The target was a DUF86 domain-containing protein from Endozoicomonadaceae.

Target sequence: MDDVLLNKMAIIERCLARVDEEYCGHEEELMTNFTRQDAIILNIQRACQACIDMGNRTLALLKSQTVQESREVFDVLAEKKIISAELAHRMKMMVGFRNIAVHEYQRLDINIMKAVIEEHLGDLRFFGKTLLASQLD

Starting minibinder sequence: DEEEEEEFEDFADFLAFFLEIYFEELEKNPDDEEPEELIERFIEQLEDFFEMSGYDLEDVIEYLEKENQ

Here is the predicted structure of the unmutated complex.
Amino acid sequence: MDDVLLNKMAIIERCLARVDEEYCGHEEELMTNFTRQDAIILNIQRACQACIDMGNRTLALLKSQTVQESREVFDVLAEKKIISAELAHRMKMMVGFRNIAVHEYQRLDINIMKAVIEEHLGDLRFFGKTLLASQLD
Amino acid sequence: DEEEEEEFEDFADFLAFFLEIYFEELEKNPDDEEPEELIERFIEQLEDFFEMSGYDLEDVIEYLEKENQ
Repeated sequence: MDDVLLNKMAIIERCLARVDEEYCGHEEELMTNFTRQDAIILNIQRACQACIDMGNRTLALLKSQTVQESREVFDVLAEKKIISAELAHRMKMMVGFRNIAVHEYQRLDINIMKAVIEEHLGDLRFFGKTLLASQLD
Repeated sequence: DEEEEEEFEDFADFLAFFLEIYFEELEKNPDDEEPEELIERFIEQLEDFFEMSGYDLEDVIEYLEKENQ
């Protein structure tokens, strides 16, 4: 098992745990607690970057071309059948969310942030596990 | 310019995600009190995103249609 992939997977899990720690039990205060919002956004950003890093590492281990844009990594992984096209689509959407949220999270409807936390962060974990599983053969 | 193209693509993907979340929320509460209120909030947030970015809706739609082919 590649140590870089394992380390990035651990980062993903730690970041998701931090989001859960800041969110669960604090949902009512989330709208007004900007420190908690900042922590949540930062950890989503770090988890997304770790996913991108895992993707690039996986392509490097396959001796594939390196990609210049974070979005391309998901498309290339899908082209190589390592992840599904649906997962690639969801990962690109999450990276787009991360890039906008870092700069503009105060303008987001709080219900969008809650939906991401409750329903869409699992995609990051699933992505990392999918890449780790691809190494076992 | 690669940086500007990446920012547009990130905005378009974010908008697709926002639309997906919005439709999921509509499906959760089909009988609920006020679909008009949810629709109005959706439209207001969408307008904020385009005002914030300065991008054209038509350009974003064109990009997203390419991604689905």

All structures and binding effects described here were predicted by computer, and none was measured in a laboratory.

## Design 1: F14Q/E25D

F14Q/E25D, in the binder's first helix, was predicted to weaken binding. Neither this design nor the starting one could be placed reliably on the target, so no contacts explained the difference. The starting design remained the current lead.

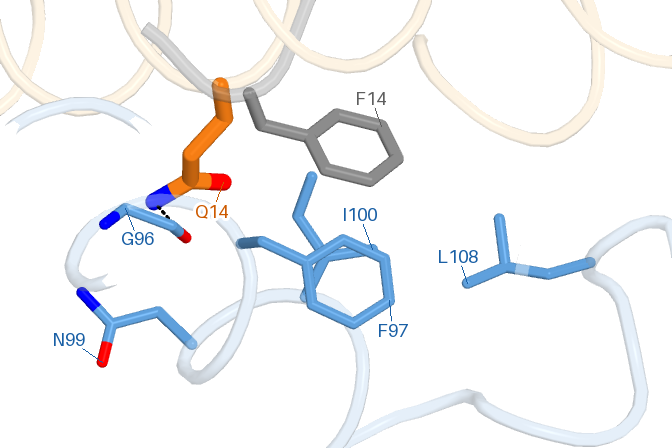
F14Q near target Phe97, Ile100 and Leu108, with the old side chain in gray, the new one in orange and target residues in blue. These views use one predicted model apiece and draw its polar contacts as dashes; the discussion ignores those that don't recur across predictions.

## Design 2: A16E

A16E, also in helix 1, improved predicted binding and was carried forward. The binder now had a well-defined position, in which its Glu16 hydrogen-bonded to target His89 and lay against target Met93. Glutamate probably suited this spot because it offers both a polar tip and a short nonpolar stem.

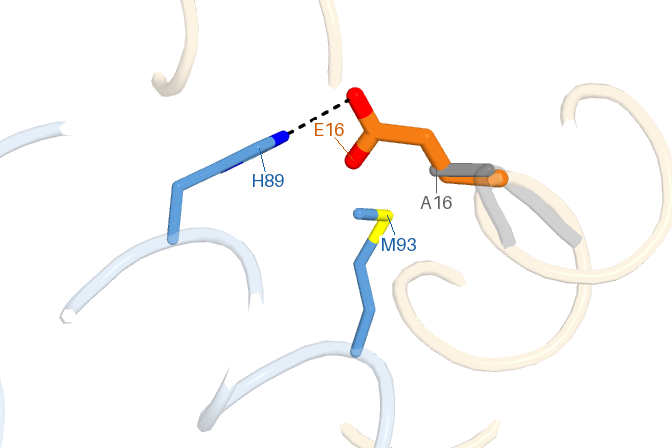
A16E beside target His89 and Met93.

## Design 3: D13F

D13F was predicted to strengthen binding greatly, and this design became the current lead. In helix 1, Asp13 had formed a salt bridge with target Arg71 and touched Lys92. Phe13 instead nestled among target Arg71, His89, Lys92 and Met93. Covering the nonpolar parts of these side chains apparently outweighed losing both the salt bridge and a backbone hydrogen bond between binder Glu9 and target Arg71.

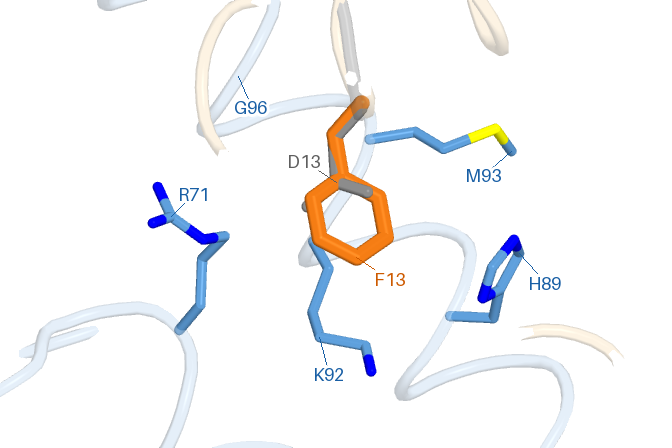
D13F among target Arg71, His89, Lys92 and Met93.

## Design 4: F13Y/F49L

F13Y/F49L left predicted binding about the same and was not kept. Binder Tyr13 retained the ring's contacts and added a hydrogen bond to target Lys92, while the smaller Leu49 in helix 2 largely lost contact with target Leu108. The mutations may each have been neutral, or may have offset one another.

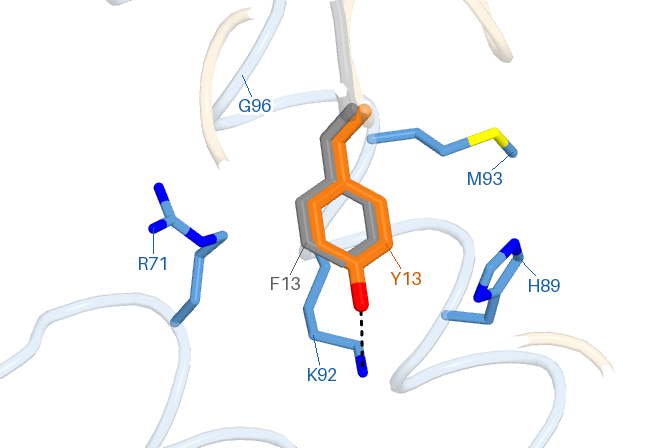
F13Y among target Arg71, His89, Lys92 and Met93.

## Design 5: I21V

With I21V, predicted binding was essentially unchanged, and the current lead kept Ile21. Valine still reached target Ile112 and His120 from helix 1, suggesting that a slightly smaller branched side chain could do the same job.

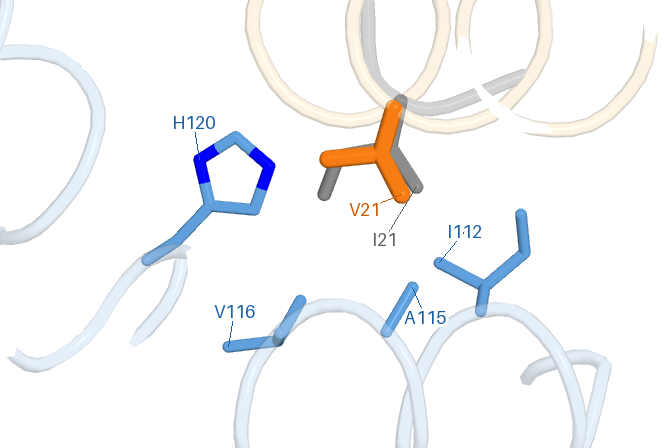
I21V facing target Ile112, Ala115, Val116 and His120.

## Design 6: E6R/E25L

E6R/E25L was expected to help binding, and both helix 1 mutations were adopted. Binder Glu6 had sat near target Glu69, and binder Glu25 near target Glu119, bringing negative charges together. Now Arg6 formed a salt bridge with target Glu69, and Leu25 rested on target Asn111 and Ile112. Binder Asp31 also gained a hydrogen bond to target Asn111. Relief of repulsion plausibly contributed, though neither mutation was tested alone.

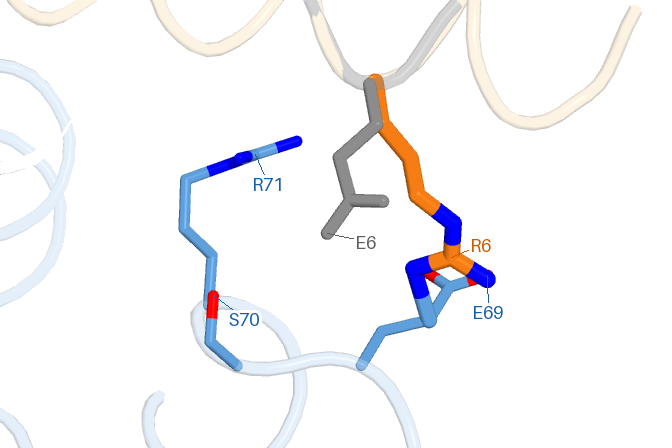
E6R near target Glu69, Ser70 and Arg71.

## Design 7: M52Q

M52Q made little difference to predicted binding and was set aside. In helix 2, Met52 had leaned on target Glu104 and Arg107, whereas glutamine only grazed Arg107. The methionine's packing seemed dispensable, although a new contact between binder Tyr22 and target Ile112 may have compensated.

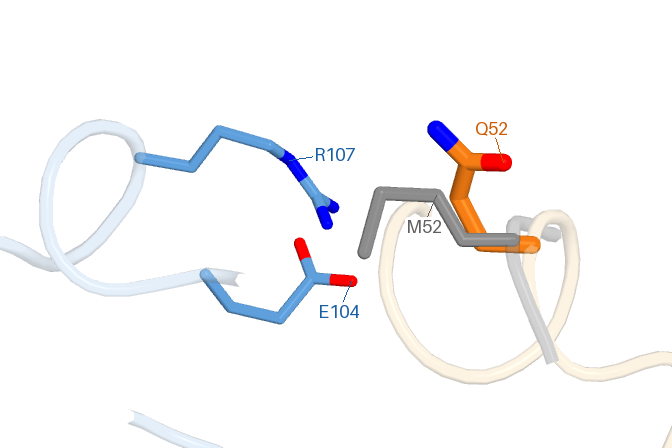
M52Q beside target Glu104 and Arg107.

## Design 8: F14S/E24S

F14S/E24S reduced predicted binding, so the current lead stood. In helix 1, Phe14 had pressed against target Phe97 and Ile100; serine touched Gly96 and Ile100 but no longer reached Phe97. Binder Ser24 lacked the hydrogen bond that Glu24 had made to target His120. Either loss could have mattered, and new contacts from binder Phe18 and Tyr22 apparently did not make up the difference.

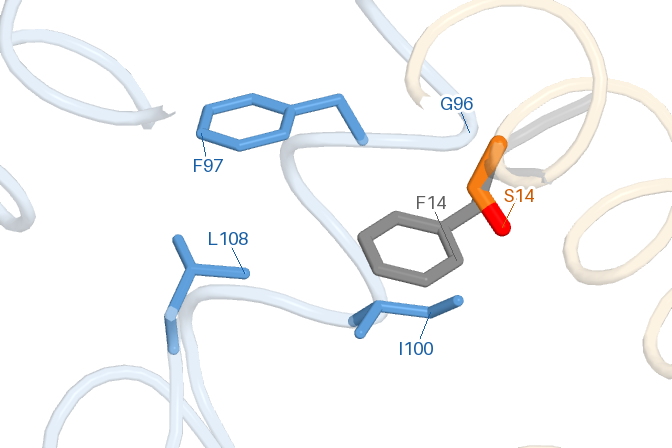
F14S near target Gly96, Phe97, Ile100 and Leu108.

## Design 9: F17P

F17P was predicted to weaken binding severely and was discarded. Binder Phe17 had occupied a largely hydrophobic patch formed by target Met93, Met94, Phe97, Val116 and His120, of which proline reached only Met93 and Val116. Binder Glu20 and Glu24 also lost their bonds to target Arg90 and His120, respectively. Since proline cannot donate a backbone hydrogen bond, distortion of helix 1 may have compounded the loss of the ring.

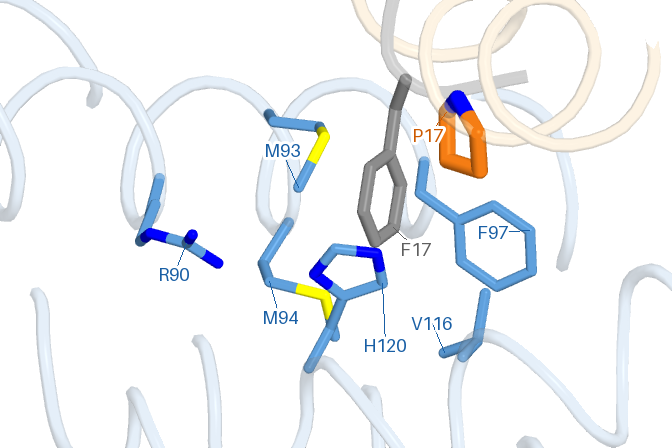
F17P among target Met93, Met94, Phe97, Val116 and His120.

## Design 10: K28R/M52A

K28R/M52A was expected neither to help nor to hurt appreciably, and was not retained. In helix 1, Arg28 preserved the lysine's salt bridge with target Glu119. Binder Ala52 gave up most of the packing against target Glu104 and Arg107, again suggesting that methionine added little here.

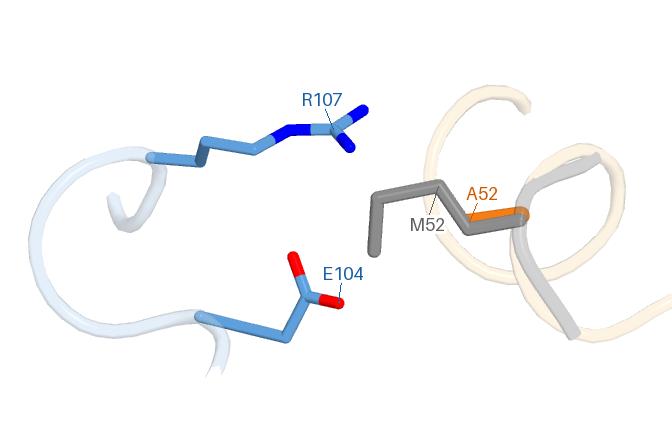
M52A beside target Glu104 and Arg107.

## Design 11: E20P/N68E

After E20P/N68E, predicted binding fell sharply, and both mutations were dropped. Glu20 in helix 1 had formed a salt bridge with target Arg90, and Asn68 in helix 3 had hydrogen-bonded to target His89. The mutant had no reliable placement on the target. A proline within the main contact helix was a likely cause, but its effect could not be separated from that of N68E.

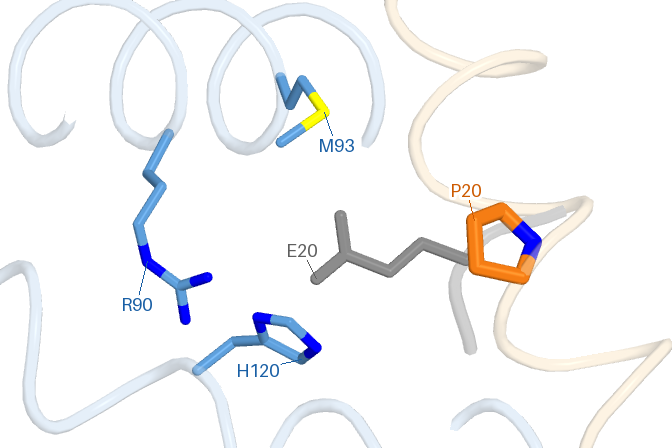
E20P near target Arg90, Met93 and His120.

## Design 12: F14Q

F14Q, this time alone, greatly reduced predicted binding and was rejected. With glutamine replacing the binder ring that had rested on target Phe97 and Ile100, the arrangement of the complex became uncertain. Together with Designs 1 and 8, this suggested that a polar side chain was a poor match for that hydrophobic surface.

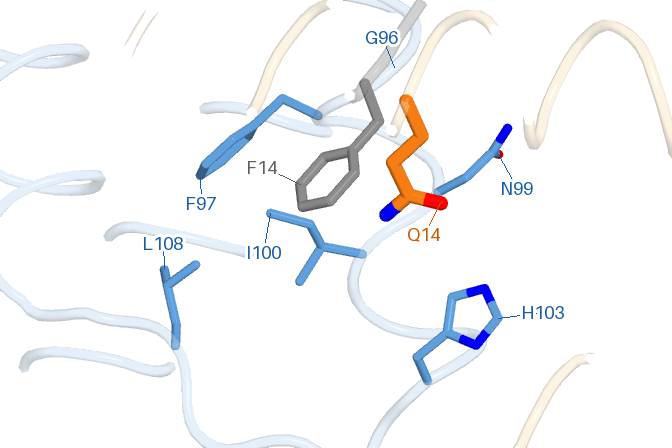
F14Q near target Phe97, Asn99, Ile100 and Leu108.

## Design 13: I21A

I21A was expected to hurt binding and was not adopted. Binder Ala21 still touched target Ile112 but fell short of His120. Polar contacts disappeared elsewhere too, including the salt bridge from binder Glu20 to target Arg90. Because valine had been tolerated, the position seemed to need enough bulk to span target Ile112 and His120.

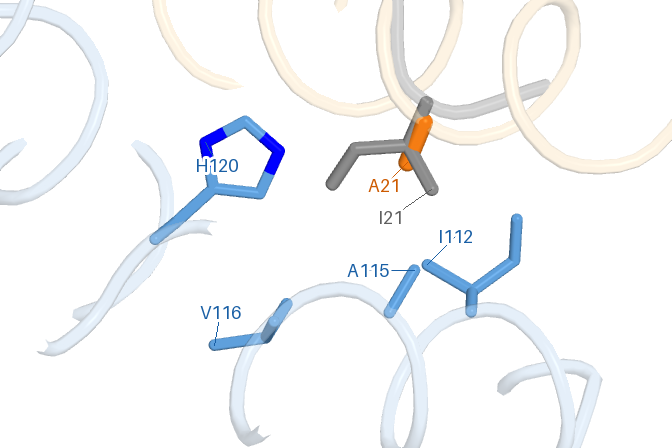
I21A facing target Ile112, Ala115, Val116 and His120.

## Design 14: R6Q

R6Q had no clear effect on predicted binding, so Arg6 stayed. Binder Gln6 lost the salt bridge with target Glu69 but remained against that residue and gained a backbone hydrogen bond with target Arg71. A positive charge thus seemed optional here, and the gain in Design 6 may have come from removing the acid, from E25L or from both.

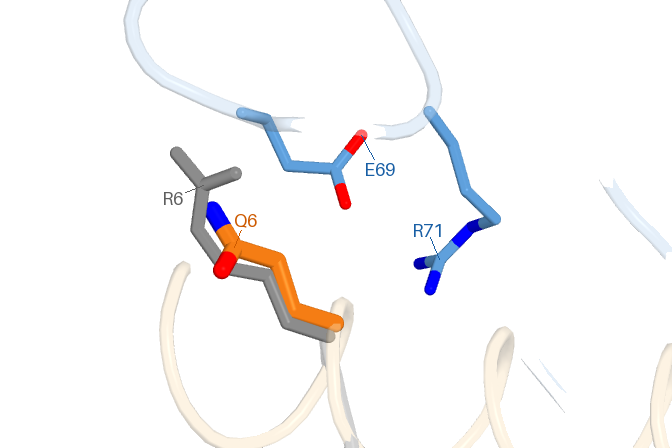
R6Q beside target Glu69 and Arg71.

## Design 15: E16M/R41N

E16M/R41N was predicted to weaken binding and was left behind. Binder Met16 kept the packing against target His89 and Met93 but lost the hydrogen bond to His89. In helix 2, the shorter, neutral Asn41 could not replace the arginine's salt bridge with target Asp109, and binder Arg6 also parted from target Glu69. The missing polar contacts probably contributed, though each mutation's share was unknown.

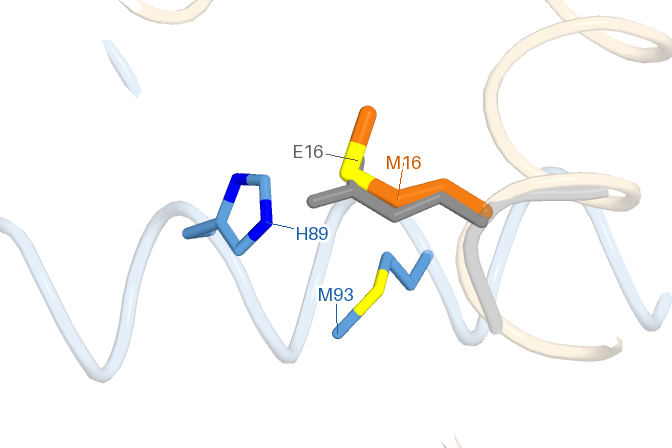
E16M beside target His89 and Met93.

## Design 16: D48Y/M52K

With D48Y/M52K, predicted binding improved, and both helix 2 mutations entered the current lead. Binder Asp48 had formed a salt bridge with target Arg107; tyrosine instead lay against Arg107 and Glu104 and hydrogen-bonded to the latter. Binder Lys52 added a salt bridge with target Glu104, which methionine had merely touched, and binder Phe49 now reached it too. Surrounding this acid with complementary groups may explain the gain, which could be credited only to the pair.

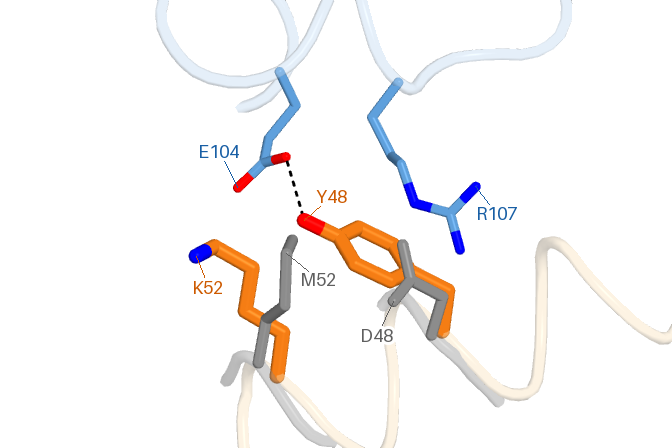
D48Y/M52K beside target Glu104 and Arg107.

## Design 17: F11L

F11L was predicted to weaken binding greatly, so Phe11 was retained. At this helix 1 position, both side chains only brushed target Ile100. Binder Asn68 lost its hydrogen bond to target His89, while binder Asp31 gained one to target Asn111. These contacts did not explain so large an effect.

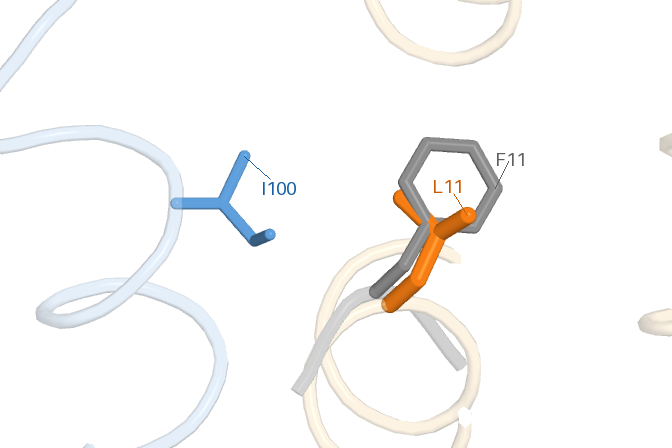
F11L near target Ile100.

## Design 18: E9K

E9K left predicted binding roughly level and was not carried forward. Reversing this helix 1 charge removed a salt bridge with target Arg71, and binder Arg6 lost its bridge with target Glu69 as well. These charge pairs apparently contributed little, as is common where water competes for them.

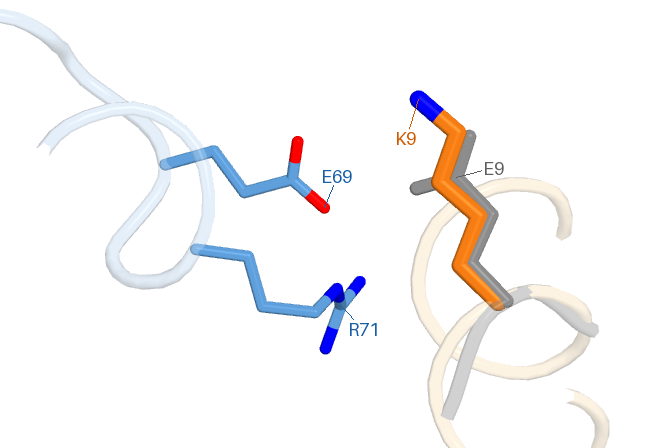
E9K near target Glu69 and Arg71.

## Design 19: P30G

P30G produced no appreciable change in predicted binding, and the current lead stood. Neither residue at this binder loop position made lasting contact with the target, which may explain the tolerance. A salt bridge appeared between binder Glu44 and target Arg107 without evident benefit.

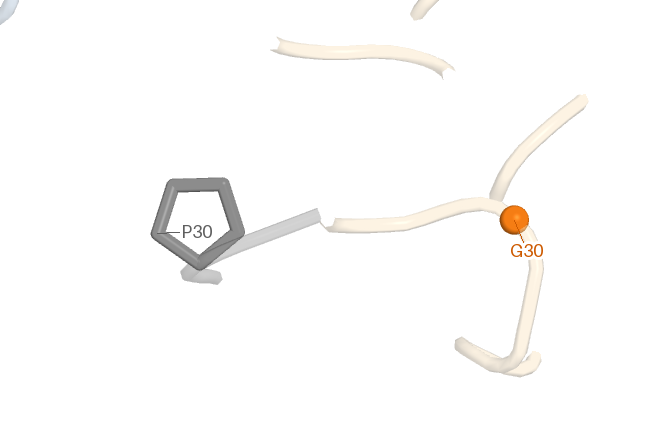
P30G, with the old binder laid onto the new pose and no target residue close enough to be drawn.

## What the predictions favored

The best design overall was Design 16, which carried E6R/D13F/A16E/E25L/D48Y/M52K. Its interface was modelled with confidence, and its predicted binding was far stronger than that of the starting design.

Final minibinder sequence: DEEEEREFEDFAFFLEFFLEIYFELLEKNPDDEEPEELIERFIEQLEYFFEKSGYDLEDVIEYLEKENQ

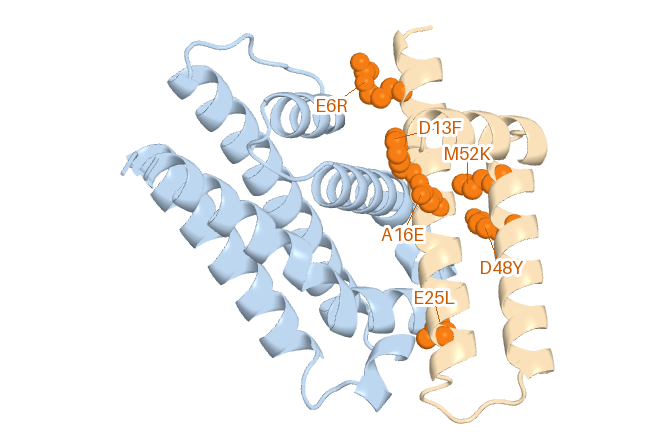
The final complex, with the target in pale blue, the binder in pale orange and side chains that differ from the start as orange spheres.

The predictions favored a hydrophobic face on binder helix 1. This meant an aromatic ring at position 13 against target Arg71, His89, Lys92 and Met93, phenylalanine at 14 against target Phe97, Ile100 and Leu108, and phenylalanine at 17 in the patch around target Met93 and Val116. Isoleucine or valine at 21 extended this face to target Ile112 and His120.

Around it, the favored design matched polar partners: binder Glu16 with target His89, binder Glu20 with target Arg90, binder Arg41 with target Asp109, and binder Tyr48 and Lys52 with target Glu104. Of these, only Glu16 was supported by a single mutation. Arginine or glutamine suited binder position 6, alongside leucine at 25, while the salt bridges from positions 6 and 9 appeared optional.

The predictions argued against polar residues at binder position 14, alanine at 21, proline within helix 1 and, more tentatively, acids at 6 and 25 near target Glu69 and Glu119. They also favored keeping binder Phe11, even though it made little contact with the target.